A nanobody against a Yersinia RidA family protein

The target was a RidA family protein from Yersinia. Its site was a mostly helical surface, bordered by loops, where acidic side chains lay beside an aromatic patch.

Target sequence: MTELVLINSTSGQPPAGHYSHAVCAGGMVYLSGQLPVTAQGVALSQQPFDFQVRQVFANIEGILADCHCNLTSLVQVRVYLCDIALWPQFNVLYAEWLGPHKPARCVVPVPTLHHDLALEIEAVAMLPA

Starting nanobody: QVQLVESGGSLVQPGGSLRLSCAASGRTSFINTMGWFRQAPGKEREFVAAIDLIVGIANYADSAKGRFTLSRDNTKNTVYLQMNSLKPDDTAVYYCAASRLAARYLREEKYNYWGQGTQVTVSS

The predicted pose of the binder on its target:
């Protein structure tokens, strides 16, 4: 039926493991979890939470653009926070980021993320018609 | 919804200096890269310099290294290009550009917003 298309951005680091940055299938785009890691592979674990959030948002937008999508293409957003106490600050930045667009969302506290980073976000988007 | 306004372009003698500025206004909260391109008459527009606004690291074209310095103000809404030791080959329209992506180097097509340009002329 529908062919899987594996997408890896060429403007940053290749995937650090056995995954693609995104997979397109059935008119949808499935983004792998994005950590606050720069295009040069630098983990922002020593940066304030808001800088880490902005980096993750930028990484998601980069992958969306490579898939010919934008923020209004987002269908579902899953947020993993290392500390649920960060939820209020995250929510302010998230709302500002998406504006009027309100995809499905969950926010889940987790014990530890890779490199002691503060958050990870995975997402699903819809390809434009 | 994001506007970029360049200023500082002028006529200058070879060996002189200029400082260009680019002010961003509008919905700038998630502008994460700002930079400069230039286009000389009859030539393709080329990259000059860009700064990743999250980490504060700049990158320069080979033609700009050692002579040009890109910096930003504390609000991250304005970037400056200090151009020293100017040569006739630096004559061009200089364009400010911005992206929501965070990188010190992006291909030209990854920039979402562009200014109108400012003319720099280096001649005797």
């Amino acid at each position: 039926m529908t062919e899987l298309v594996l997408i890896n951005s060429t403007s940053g680091q290749p995937p650090a493991g056995h995954y693609s940055h995104a997979v397109c299938a059935g008119g949808m785009v499935y983004l792998s979890g994005q950590l606050p890691v720069t295009a040069q592979g630098v983990a922002l674990s020593q940066q304030p939470f808001d800088f880490q959030v902005r980096q993750v948002f930028a990484n998601i937008e980069g992958i969306l653009a490579d898939c010919h999508c934008n923020l209004t293409s987002l269908v579902q957003v899953r947020v993993y926070l290392c500390d649920i106490a960060l939820w209020p600050q995250f929510n302010v930045l998230y709302a500002e980021w998406l504006g009027p667009h309100k995809p499905a969302r969950c926010v889940v506290p987790v014990p530890t993320l890779h490199h002691d980073l503060a958050l990870e976000i995975e997402a699903v988007a819809m390809l434009p018609a | 919804q994001v506007q970029l306004v360049e200023s500082g372009g002028s006529l200058v003698q070879p060996g002189g200096s200029l400082r260009l500025s680019c002010a961003a206004s509008g919905r700038t909260s998630f502008i994460n890269t700002m930079g400069w391109f230039r286009q000389a008459p009859g030539k393709e527009r080329e990259f000059v310099a860009a700064i990743d606004l999250i980490v504060g690291i700049a990158n320069y074209a080979d033609s700009a290294k050692g002579r040009f310095t890109l910096s930003r103000d504390n609000t991250k809404n304005t970037v400056y290009l200090q151009m020293n030791s100017l040569k006739p080959d630096d004559t061009a329209v200089y364009y400010c550009a911005a992206s929501r992506l965070a990188a010190r180097y992006l291909r030209e097509e990854k920039y979402n917003y562009w200014g109108q340009g400012t003319q720099v002329t280096v001649s005797s």

All structures and binding outcomes here were computed, and none was measured in an assay. Residues are numbered sequentially along each chain, not by an antibody scheme.

At the start, the binder's CDR1 placed Ser29 at target Arg54 and Glu96, with Phe30 against those residues and target Phe57 and Trp97. Ile54 in CDR2 lay on target Arg54 and Gln55. In CDR3, Arg100 and Leu101 met target Glu61, and Lys110 paired with target Asp66. Each step mutated the best design so far, called the parent sequence.

The first step combined K110R and N112Q in CDR3, and the predicted outcome was improved engagement of the target. Arginine kept the lysine's salt bridge to target Asp66, while position 112 made no lasting contact before or after. In CDR1, Arg27 gained a hydrogen bond to the backbone of target Glu96. Neither mutation could be credited alone, and both entered the parent sequence.

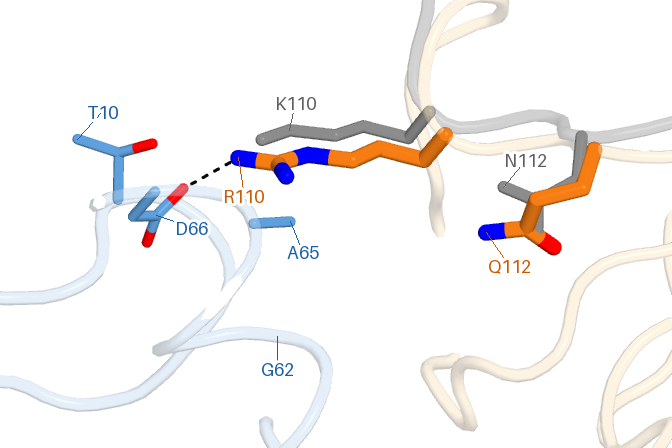
K110R and N112Q near target Gly62, Ala65 and Asp66, with old side chains gray, new ones orange and target residues blue. These views use one predicted model apiece and draw its polar contacts as dashes; the text follows the consensus of the predictions, so the two can differ.

Mutation R27E in CDR1 sent predicted affinity far down. Arginine had donated a hydrogen bond to the backbone of target Glu96, and with glutamate the binder had no reliable placement. The reversed charge probably brought repulsion from that acidic residue, and Arg27 was retained.

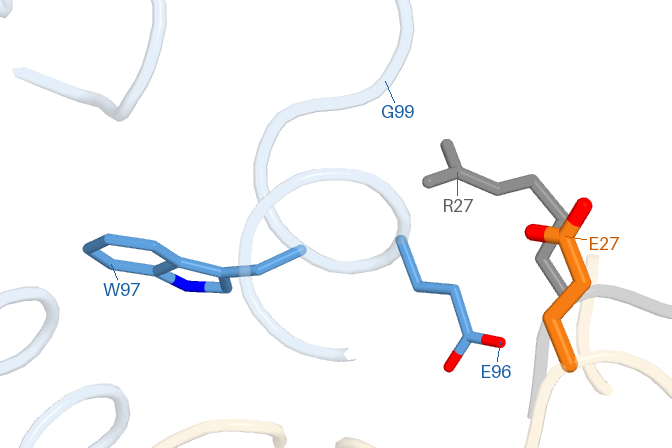
R27E beside target Glu96, Trp97 and Gly99.

With R100M in CDR3, the binder was expected to bind far less avidly than the parent sequence. Arg100 had rested against target Glu61 and formed a salt bridge with it. Methionine offers a long chain without the charge, which may explain why no well-defined complex emerged. The mutation was discarded.

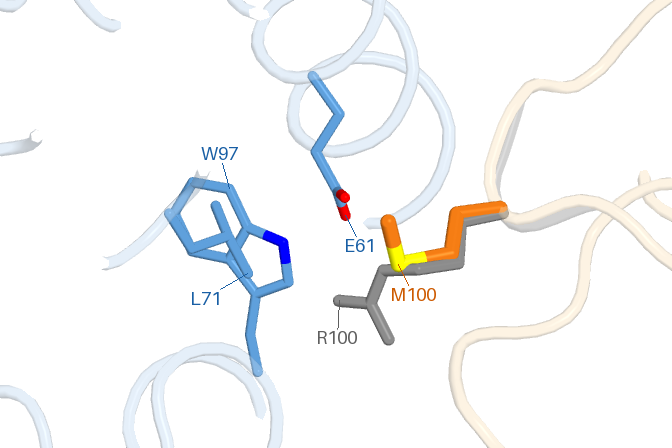
R100M laid onto the earlier pose, with target Glu61, Leu71 and Trp97.

Together, S29T and F30N in CDR1 made the binder far inferior in modelled binding, and both were dropped. Ser29 had hydrogen-bonded to target Glu96, and Phe30 had nestled among target Arg54, Phe57, Leu93, Glu96 and Trp97. The variant's position was uncertain. Trading an aromatic ring for a small polar amide was a plausible cause, although the threonine may have contributed.

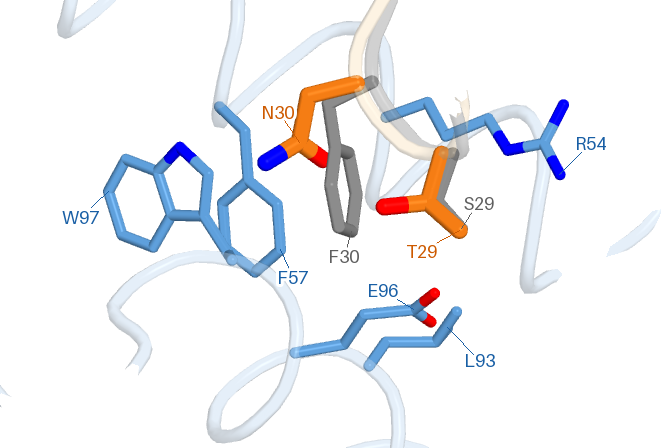
S29T and F30N laid onto the earlier pose, with target Arg54, Phe57, Leu93, Glu96 and Trp97.

Given Q112D in CDR3, predicted binding dropped steeply, so the glutamine stayed. It had made no persistent contact, yet the aspartate variant could not be placed with confidence. The contacts did not explain this, though added negative charge might be unwelcome at an acidic site.

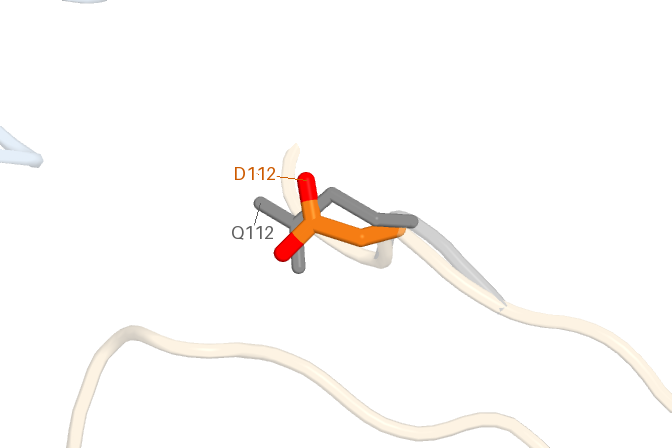
Q112D laid onto the earlier pose, with no target residue close enough to draw.

The next step modified CDR3 through L101V, and computed affinity fell sharply. Leucine had lain across target Glu61 and Gly62, where the absence of a glycine side chain exposes the helix backbone. The shorter, beta-branched valine perhaps could not reach this surface. It gave no dependable binding mode and was rejected.

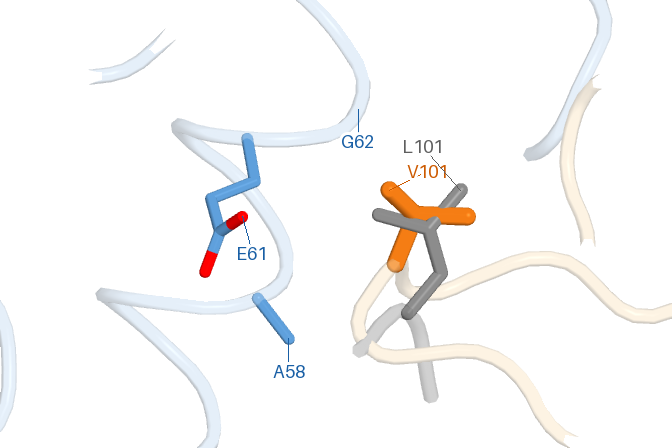
L101V beside target Ala58, Glu61 and Gly62.

The predicted outcome of R104G, also in CDR3, was a large improvement in engagement. Arginine had leaned on target Gln40, whereas glycine only grazed target Ser11. The gains lay elsewhere: binder Ala102 formed a hydrogen bond between its backbone and that of target Ala58, and binder Arg110 hydrogen-bonded to the backbone of target Gly62. Less bulk or greater backbone freedom may have let the loop settle against the helix. Gly104 joined the parent sequence.

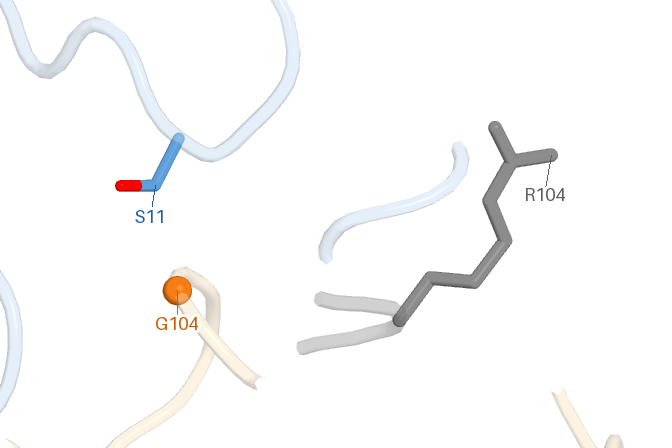
R104G near target Ser11, with the old binder laid onto the new pose.

Mutation A102V in the same loop took predicted affinity far down and was not kept. Alanine had fitted against target Ala58 and Asn59. Valine still touched target Ala58 but lost the backbone hydrogen bond and the asparagine contact. Binder Asn32 also parted from target Ala58, and binder Leu101 and Arg110 from target Gly62. The branched side chain seemingly wedged the surfaces apart, and a new contact between binder Val55 and target Leu44 did not compensate.

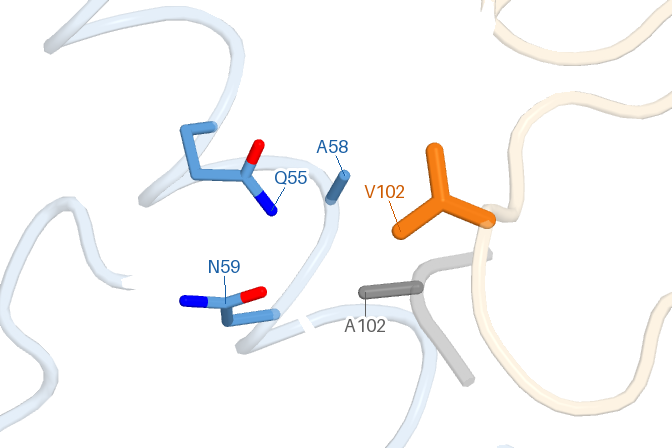
A102V beside target Gln55, Ala58 and Asn59.

The binder carrying S29R in CDR1 was expected to bind more avidly than the parent sequence. Serine had made a backbone hydrogen bond with target Arg54 and a hydrogen bond to target Glu96. Arginine instead lay along both residues and formed a salt bridge with the glutamate. These gains apparently outweighed the nearby like charge of target Arg54, and the mutation was carried forward.

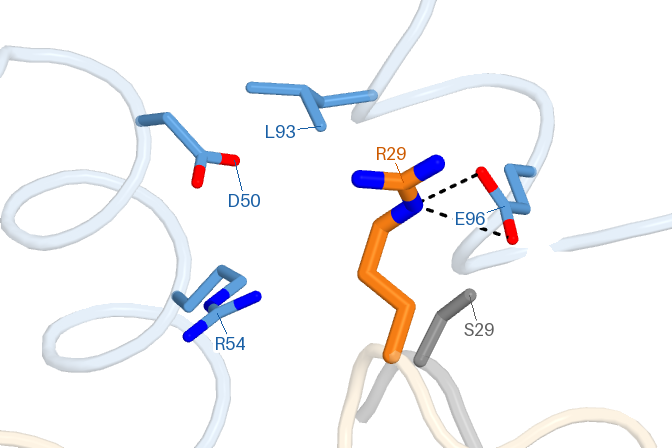
S29R among target Asp50, Arg54, Leu93 and Glu96.

In modelled binding, F30G made the binder far inferior to the parent sequence. It removed the CDR1 ring that had covered target Arg54, Phe57, Glu96 and Trp97, and no convincing complex remained. As a lone mutation, it suggested that this nonpolar packing anchored the binder. Phe30 was retained.

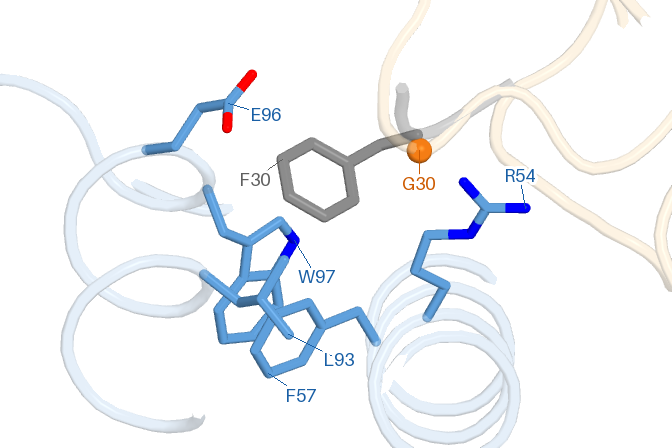
F30G laid onto the earlier pose, with target Arg54, Phe57, Glu96 and Trp97.

With A58T in CDR2 and A103G in CDR3, predicted binding stayed about level. Binder position 58 had no regular target partner as either residue. Ala103 had rested on target Ser11, while glycine only brushed target Ser11 and Ala39, and neighbouring binder Gly104 gained a main-chain hydrogen bond with that serine. The new bond may have offset the lost packing. Neither mutation was adopted.

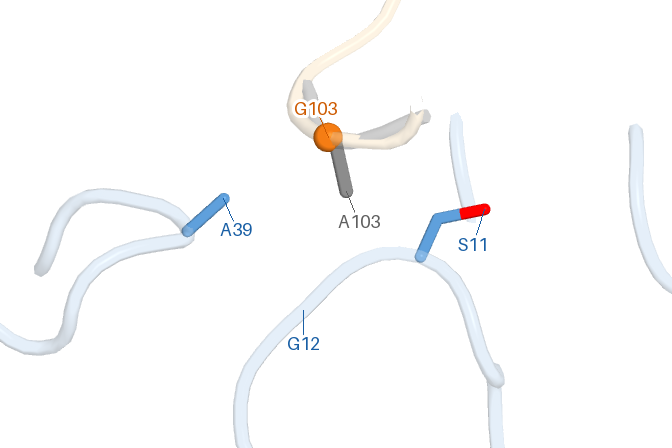
A103G near target Ser11, Gly12 and Ala39.

The binder was then modified through F30V and R110G, and its computed affinity fell greatly. The ring on the target's aromatic patch and the salt bridge to target Asp66 were removed together, leaving no trustworthy arrangement. Valine was probably too small to replace phenylalanine, but this step could not apportion the loss. Both mutations were discarded.

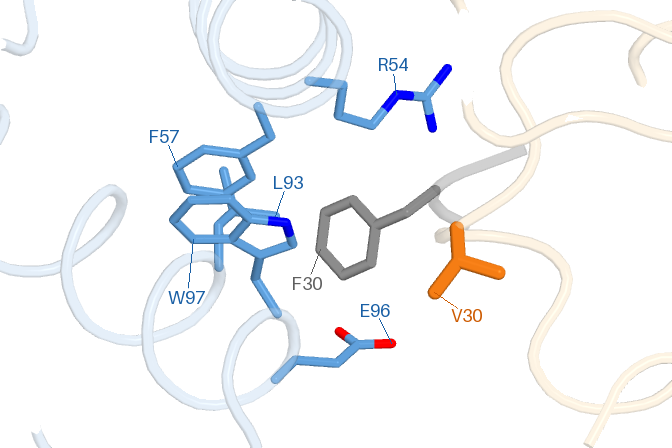
F30V laid onto the earlier pose, with target Arg54, Phe57, Glu96 and Trp97.

For V55I in CDR2, the predicted outcome was essentially no change in engagement. Both side chains lay against Thr38 in a target loop, and the extra carbon apparently found nothing more to grip. The parent sequence kept its valine.

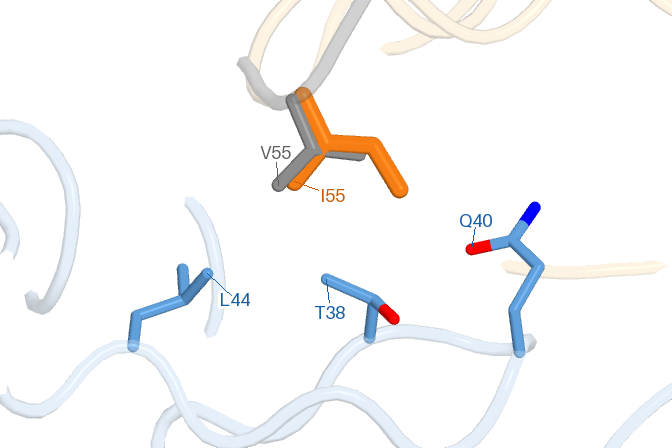
V55I near target Thr38, Gln40 and Leu44.

Mutation R100L in CDR3 brought predicted affinity down sharply and was rejected. Like methionine, leucine could not replace the salt bridge to target Glu61, and the binder's orientation became uncertain. Nonpolar bulk alone appeared insufficient here.

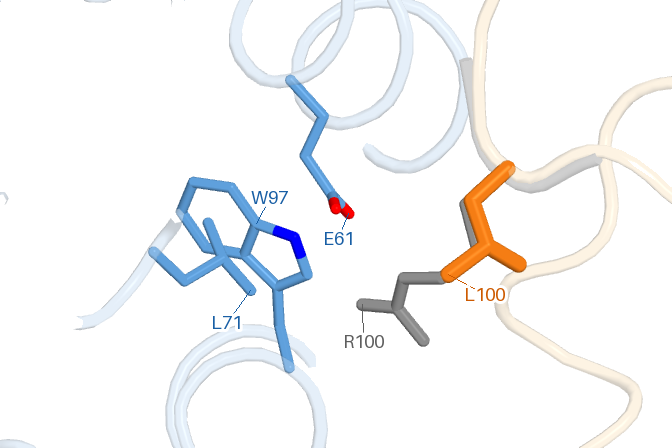
R100L laid onto the earlier pose, with target Glu61, Leu71 and Trp97.

With R100K and G104R in CDR3, the binder was expected to bind far less avidly, and neither was kept. Lysine preserved the charge that had paired with target Glu61, while arginine replaced the glycine that had skimmed target Ser11. No clear binding mode resulted. Lysine's shorter reach may have mattered, but G104R undid a large earlier gain, so lysine could not be judged separately.

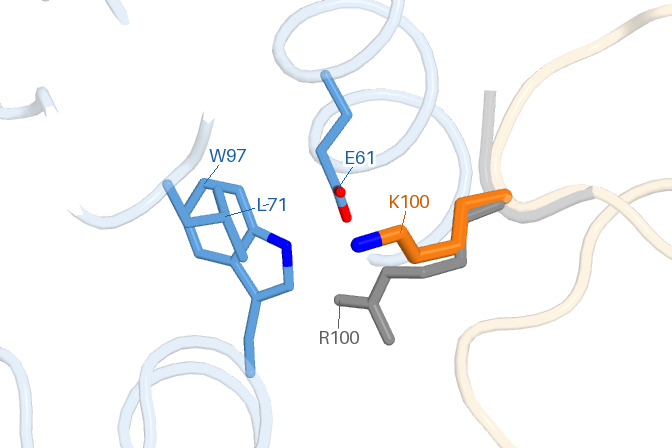
R100K laid onto the earlier pose, with target Glu61, Leu71 and Trp97.

Given R110G alone, predicted binding dropped steeply. Glycine removed the CDR3 salt bridge to target Asp66, which lysine and arginine had both supplied, and the binder found no settled position even with Phe30 intact. That charge pair was probably another anchor, and the arginine stayed.

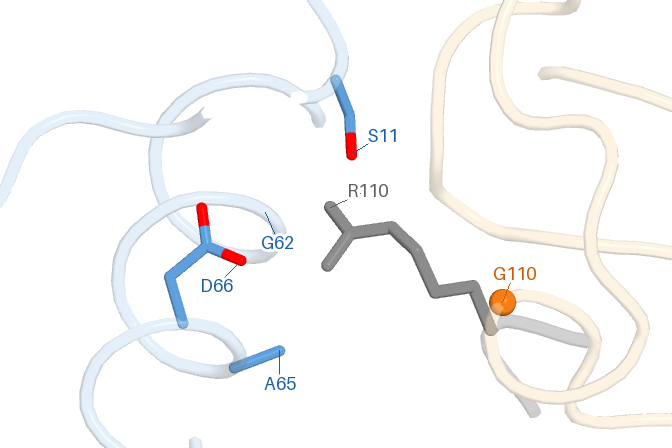
R110G laid onto the earlier pose, with target Ser11, Gly62, Ala65 and Asp66.

The best design overall carried S29R, R104G, K110R and N112Q, and was predicted to bind far better than the starting nanobody, in a confidently modelled complex.

Final sequence: QVQLVESGGSLVQPGGSLRLSCAASGRTRFINTMGWFRQAPGKEREFVAAIDLIVGIANYADSAKGRFTLSRDNTKNTVYLQMNSLKPDDTAVYYCAASRLAAGYLREERYQYWGQGTQVTVSS

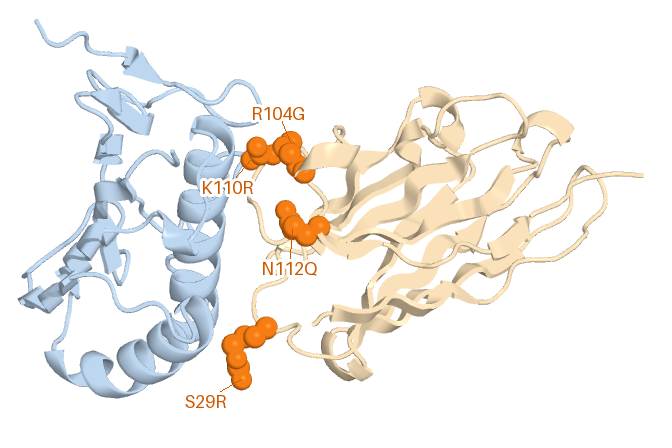
The whole final complex, with the target pale blue, the binder pale orange and side chains that differ from the start as orange spheres.

Against this target, the predictions favored positive charges matched to the acidic helices: binder Arg29 for target Glu96, binder Arg100 for target Glu61, and binder Arg110 for target Asp66. They also favored an aromatic ring at binder position 30, on target Phe57 and Trp97, and a leucine's reach at position 101, over target Gly62. Small residues suited the adjoining stretch of CDR3, with alanine at 102 and glycine at 104, while modest changes at binder positions 55, 58 and 103 made little difference. The predictions disfavored acidic residues at binder positions 27 and 112, loss of charge at 100 or 110, shortened side chains at 30 or 101, and added bulk at 102 or 104.